# Shaping a minibinder against a ribbon-helix-helix protein

A surface that mixes aromatic and aliphatic side chains with serines and charged groups poses a chemical dilemma. Covering its greasy parts is favorable, but doing so can strip water from their polar neighbors. Our target, a ribbon-helix-helix domain-containing protein from Pseudomonadota, presents such a surface.

Target sequence: MDNLYFDNPTSHYLPIQKSIRIQGHVTSISLEKLFWDLLDQIAESQGVKRNQFIASLYIEALNHHGDVKNFTSLLRSACVQHILSKENG

Starting minibinder, 69 residues long: SEEEEEEALAALAKAVEGMTPEELIVTLFKIMAKAAKKVVEYGPGSEVANKEDDIADKRYNIVMKKLLQ

Nothing here has been assayed; the structures and all effects on binding are a model's predictions. Each mutant is made from the template, meaning the best design so far, and is compared with it.

## N50F

The starting design has no reliable placement on the target, so its contacts are unknown. What happens if N50, on binder helix 3, becomes a phenylalanine?

Predicted affinity is lower, and N50 stays. The mutant has no dependable pose either, leaving no contacts to explain the loss.

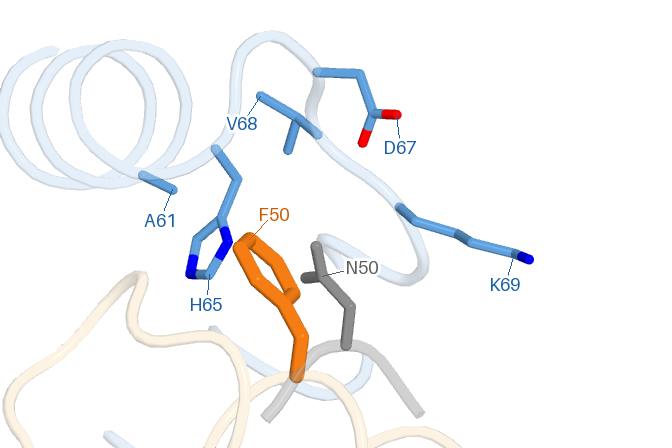
N50F, with the old side chain in gray, the new one in orange, and target residues including H65, D67 and K69 in blue. These views use one predicted model apiece and draw its polar contacts as dashes; the description keeps to bonds found in a majority of the models.

## D53A

Binder D53, also on helix 3, has no known partners yet. Does trimming it to alanine matter?

Predicted binding is about the same, so the template stands. Removing this charge is not enough to settle the binder in place.

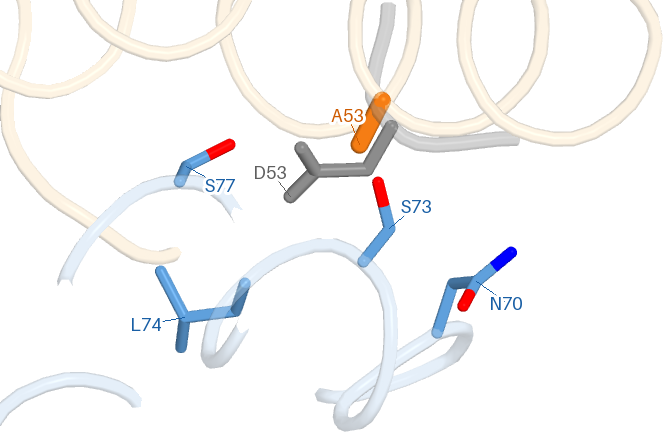
D53A beside target N70, S73, L74 and S77.

## Y60F

Further along helix 3 is Y60, likewise without assignable contacts. What does removing its hydroxyl do?

The modelled interface improves, and this mutant becomes the template. The binder now takes a definite position, with F60 against target E32, F35 and R76. A plain ring probably suits this patch because it has no hydroxyl to pull out of water.

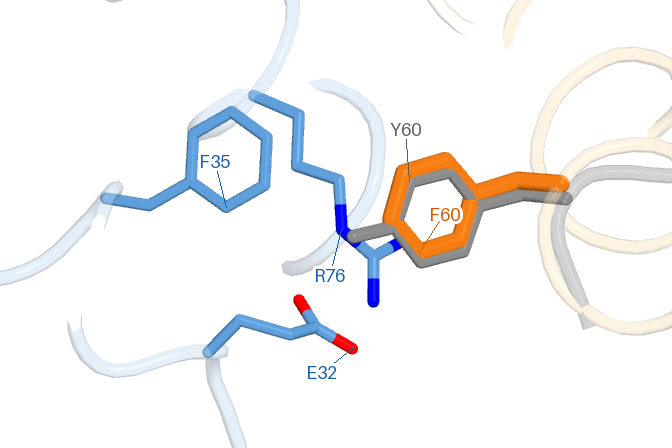
Y60F with target E32, F35 and R76.

## M32Q

On binder helix 2, M32 rests against target F35, R76 and V80. How does a polar glutamine of similar length fare?

Predicted affinity is much higher, and the mutation is kept. Q32 still touches target R76 and V80, and adds hydrogen bonds to S73, including its backbone, and to S77. These bonds plausibly help position helix 2 in this template.

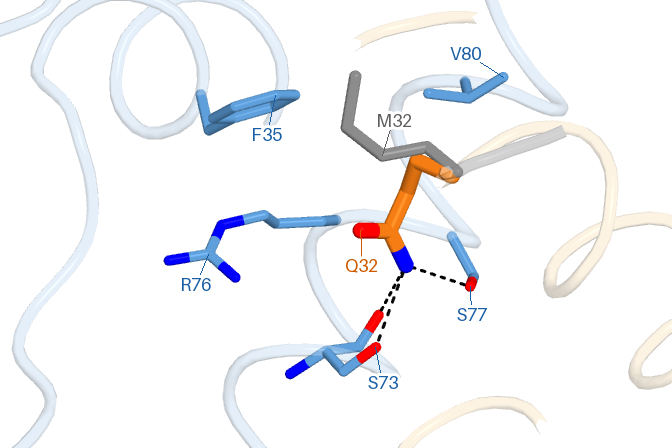
M32Q among target F35, S73, R76, S77 and V80.

## L68Y

Near the end of helix 3, binder L68 lies against target Y13 and L14. What would a tyrosine do here?

It underperforms badly in silico, and L68 remains. Y68 keeps both partners, reaches target P15 and hydrogen-bonds to the Y13 backbone, while binder F29 gains target I83. These contacts do not explain the loss, though the rigid ring may fit less comfortably than leucine.

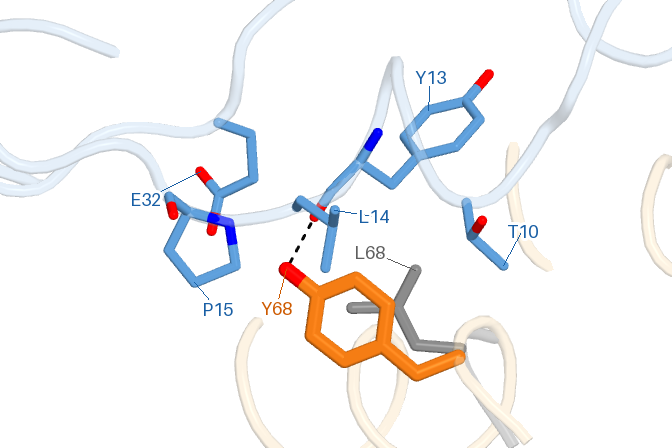
L68Y near target Y13, L14 and P15.

## F60W

Binder F60 sits against target E32, F35 and R76. How does the larger ring system of tryptophan compare?

The modelled interface deteriorates sharply, so F60 stays. W60 keeps those neighbors and hydrogen-bonds to target E32, and binder F29 picks up target Y13. Extra bulk and a polar ring nitrogen may cost more than the bond repays.

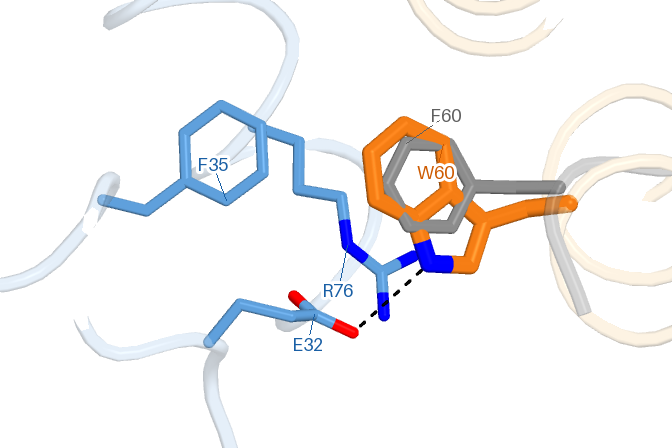
F60W with target E32, F35 and R76.

## N61Q

On helix 3, binder N61 only grazes target R76. Does lengthening it to glutamine change anything?

Predicted affinity hardly moves, and the template is unchanged. Q61 also just brushes R76, suggesting that either amide stays mostly in water.

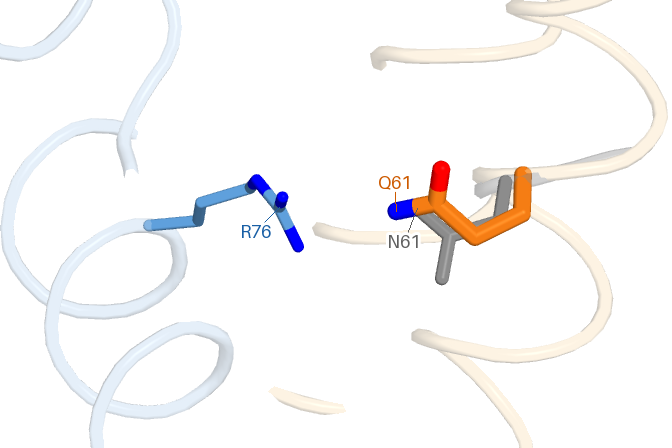
N61Q beside target R76.

## F60Q

Suppose binder F60, the ring against target E32, F35 and R76, becomes a glutamine. How does an amide serve among these neighbors?

The mutation is predicted to impair binding severely and is dropped. The binder can no longer be placed reliably, which suggests that the ring acts as an anchor.

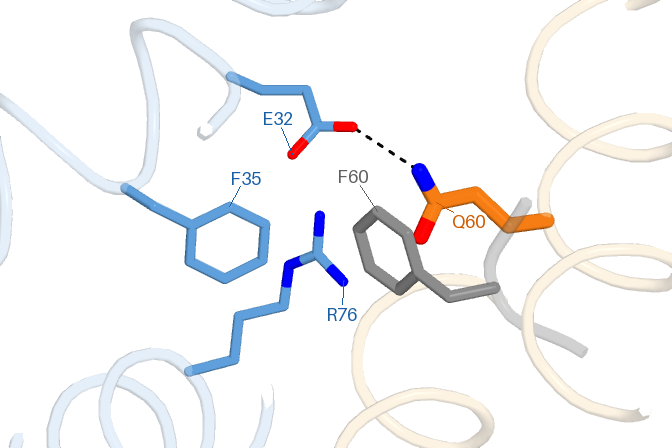
F60Q with target E32, F35 and R76.

## D53I

Binder D53 now hydrogen-bonds to target S73 and S77 and leans on S73 and L74. What follows if it becomes isoleucine?

The mutant performs about equally in silico and is not adopted. I53 touches target N70, S73 and L74 and retains its backbone bond to S73, while binder D57 gains contact with S73. The added packing may offset losing both the aspartate's bonds and the bond from binder N50 to the target D67 backbone.

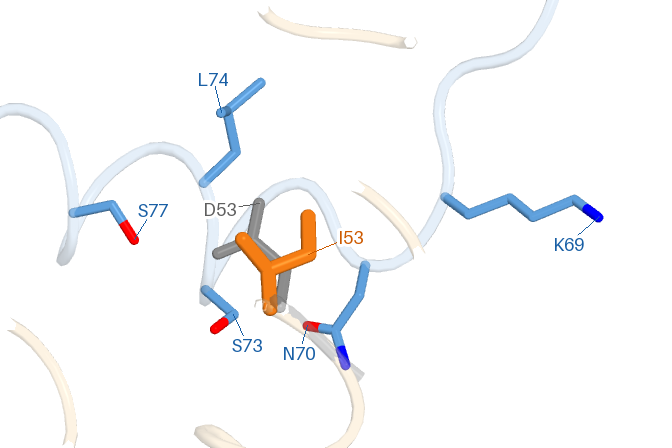
D53I among target N70, S73, L74 and S77.

## Q32K and G45F

Binder Q32 bonds to target S73 and S77, while G45, in a binder loop, skims target A61, H65 and D67. What if they become lysine and phenylalanine together?

Predicted affinity is far lower, and neither mutation is kept. No trustworthy pose remains. Lysine might be repelled by target R76, or phenylalanine might strain the loop, but this mutant cannot separate the two.

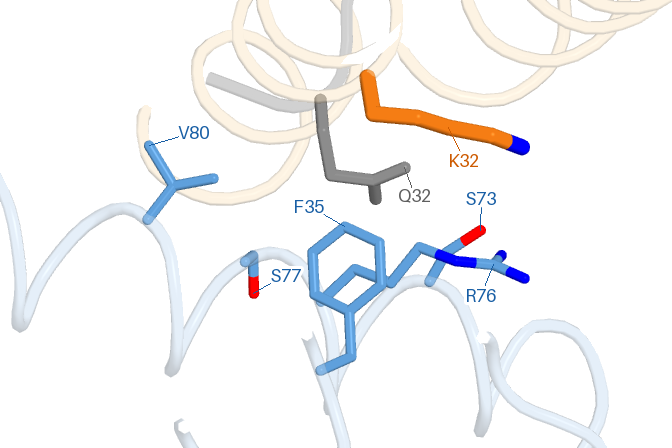
Q32K with target S73, R76, S77 and V80.

## D57E

On helix 3, binder D57 forms a salt bridge with target R76 and a hydrogen bond with N70. How does the same charge fare on glutamate's longer arm?

It underperforms in silico, so D57 stays. E57 keeps the salt bridge and still touches N70, but loses the hydrogen bond. That loss may contribute here, even though binder F29 gains target I83 and the backbone of binder A36 bonds to target Q81.

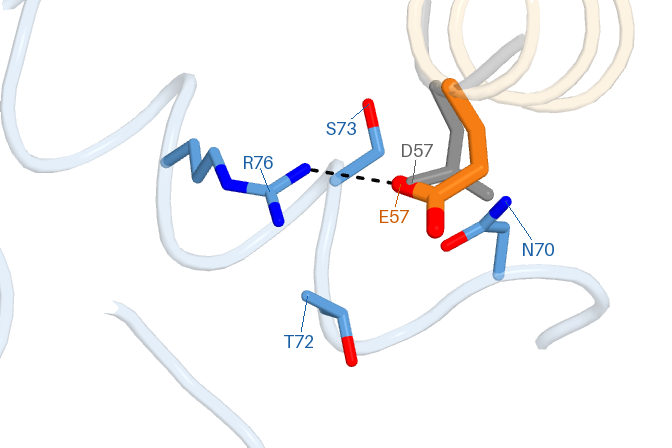
D57E near target N70, S73 and R76.

## F60Y

With Q32 in the template, what comes of returning the hydroxyl to binder F60, next to target E32, F35 and R76?

Predicted affinity is lower, and F60 is retained. Y60 keeps these neighbors and hydrogen-bonds to target E32, while binder Q32 gains a bond to target R76. As with tryptophan, bonding to E32 apparently fails to repay the cost of accommodating a polar group.

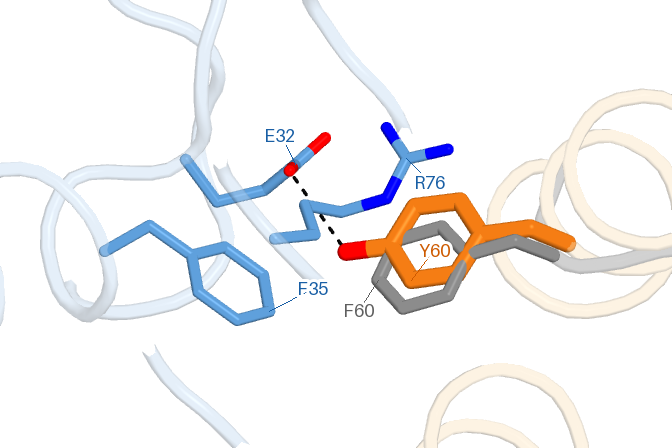
F60Y with target E32, F35 and R76.

## D53L

Binder D53 still bonds to target S73 and S77 and touches L74. What does leucine, an isomer of isoleucine, do in its place?

It outperforms the template in silico and is carried forward. L53 lies against target S73 and L74 and keeps its backbone bond to S73, while binder F29 gains target I83. Leucine's shape and its greater ease in a helix may explain why it differs from isoleucine.

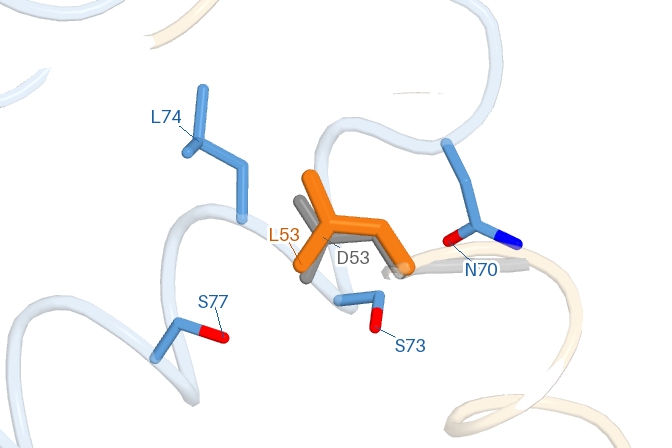
D53L among target N70, S73, L74 and S77.

## N61Q and M64L

Binder N61 has only a glancing contact with target R76, and M64, a turn further along helix 3, meets target Y13 and E32. What results from pairing glutamine at 61 with leucine at 64?

The pair is predicted to improve binding, and both enter the template. Q61 brushes target E32 and R76, L64 keeps methionine's partners, and binder L28 gains target Y13. Since N61Q alone is neutral in an earlier template, leucine may be contributing, but M64L is never tested by itself.

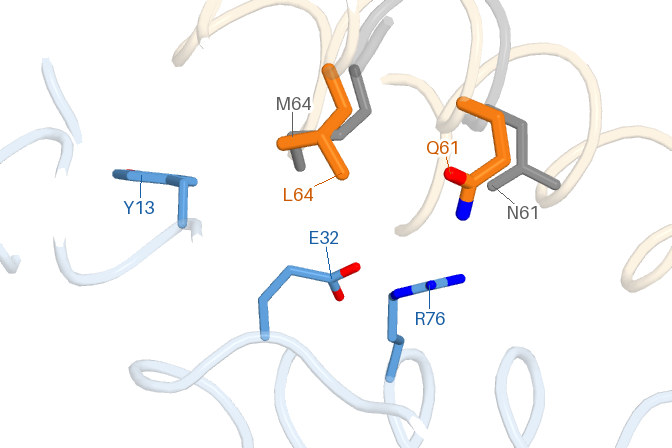
M64L and N61Q with target Y13, E32 and R76.

## D57E alongside L53, Q61 and L64

Binder D57 still holds target N70 and R76. How does glutamate compare in the updated template?

This time predicted affinity is about level, and D57 remains. E57 again keeps the R76 salt bridge and loses the N70 hydrogen bond, so that bond's value seems to depend on the surrounding design.

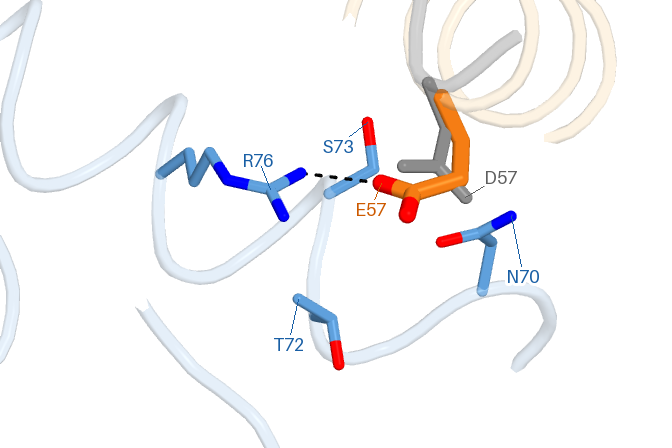
D57E beside target N70, T72, S73 and R76.

## L64N

Binder L64 lies against target Y13 and E32. What is the effect of asparagine, similar in shape but polar?

The modelled interface is about as good as before, and L64 stays. N64 trades that packing for a hydrogen bond to the target Y13 backbone, and binder L67 gains target T10. The gains and losses may simply cancel.

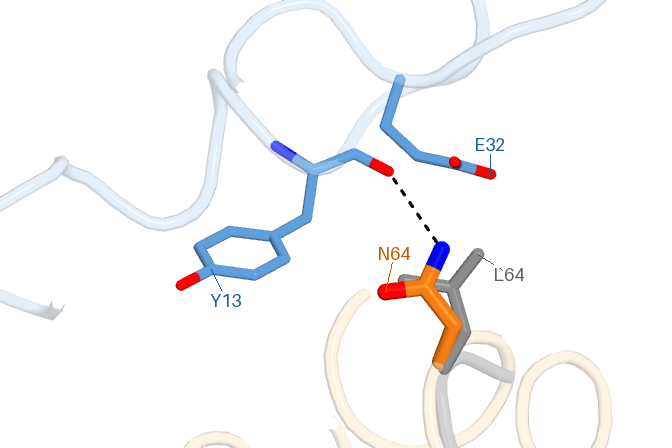
L64N with target Y13 and E32.

## Q32M

Binder Q32 bonds to target S73 and S77 and touches R76 and V80. What happens if it reverts to methionine now?

Predicted binding is essentially unchanged, and the template keeps Q32. M32 fits against target R76, S77 and V80 without hydrogen bonds, and binder P44 gains target L57. Glutamine's large earlier advantage thus depends on context; perhaps the intervening mutations now hold the binder in place.

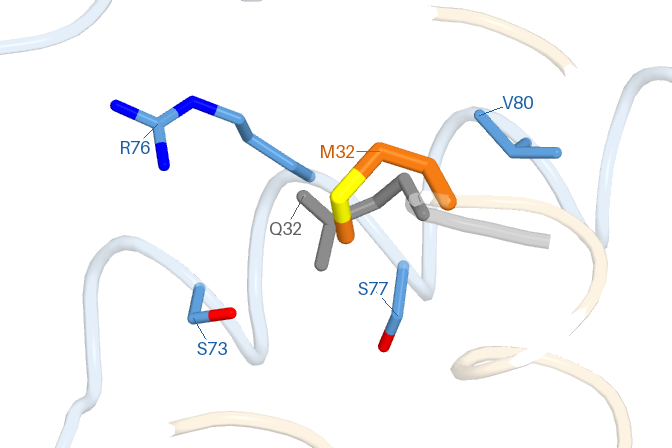
Q32M among target S73, R76, S77 and V80.

## E22Q

Binder E22, on helix 2, has no lasting contact with the target. Does neutralizing it to glutamine have an effect?

The mutant roughly ties with the template in silico and is set aside. Q22 finds no steady partner either, so this charge probably matters little to the interface.

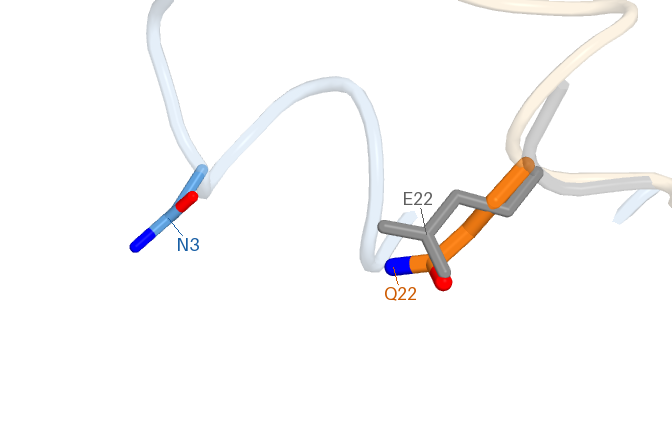
E22Q with target N3.

## L53W

Binder L53 nestles against target S73 and L74. How does a much larger hydrophobic residue, tryptophan, behave there?

Predicted affinity is much lower, and L53 stays. W53 keeps the local contacts, but binder Q32 loses its bond to the target S73 backbone, and binder V39 and P44 lose target L74 and E60, respectively. Although binder N50 gains target H65, the bulky ring seems to pry neighboring parts of the interface apart.

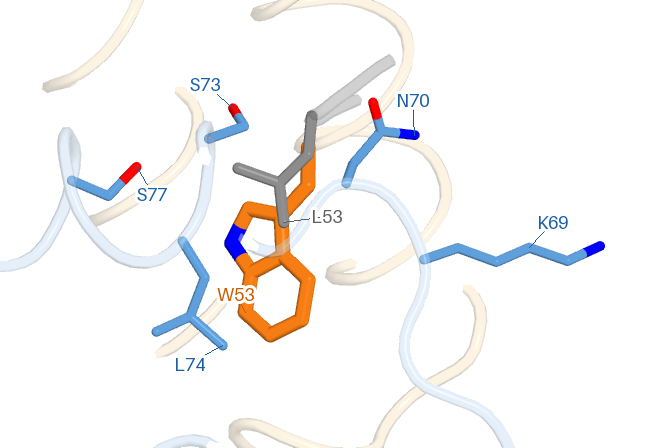
L53W among target N70, S73, L74 and S77.

## The final design and what the target favors

The best design carries M32Q, D53L, Y60F, N61Q and M64L. It far outperforms the starting design in silico, and its interface is predicted with confidence.

Final sequence: SEEEEEEALAALAKAVEGMTPEELIVTLFKIQAKAAKKVVEYGPGSEVANKELDIADKRFQIVLKKLLQ

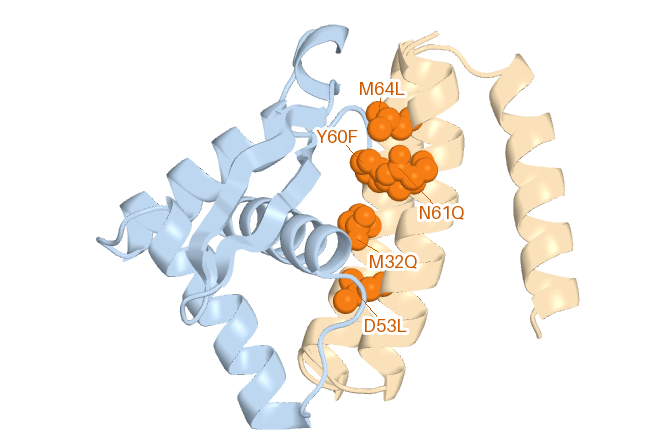
The final complex, with the target in pale blue, the binder in pale orange, and side chains that differ from the start as orange spheres.

The predictions favor closely fitted hydrophobic side chains along binder helix 3: phenylalanine at 60 against target F35 and R76, leucine at 53 against S73 and L74, and leucine at 68 against Y13 and L14. On helix 2, binder F29 covers target Y13, L34, F35, V80 and I83, though no mutant tests it.

Among polar contacts, they favor glutamine at binder position 32, facing target S73 and S77, and aspartate at 57, facing N70 and R76. Methionine and glutamate, respectively, do about as well in the final template. Binder position 64 accepts leucine or asparagine, and conservative single mutations at 22 and 61 make little difference.

The predictions argue against tryptophan at 53 or 60, tyrosine at 60 or 68, glutamine at 60, and the pairing of lysine at 32 with phenylalanine at 45. Several of these add a hydrogen bond and still lower predicted affinity, so at this target's hydrophobic patches, fit appears to count for more than an extra polar contact.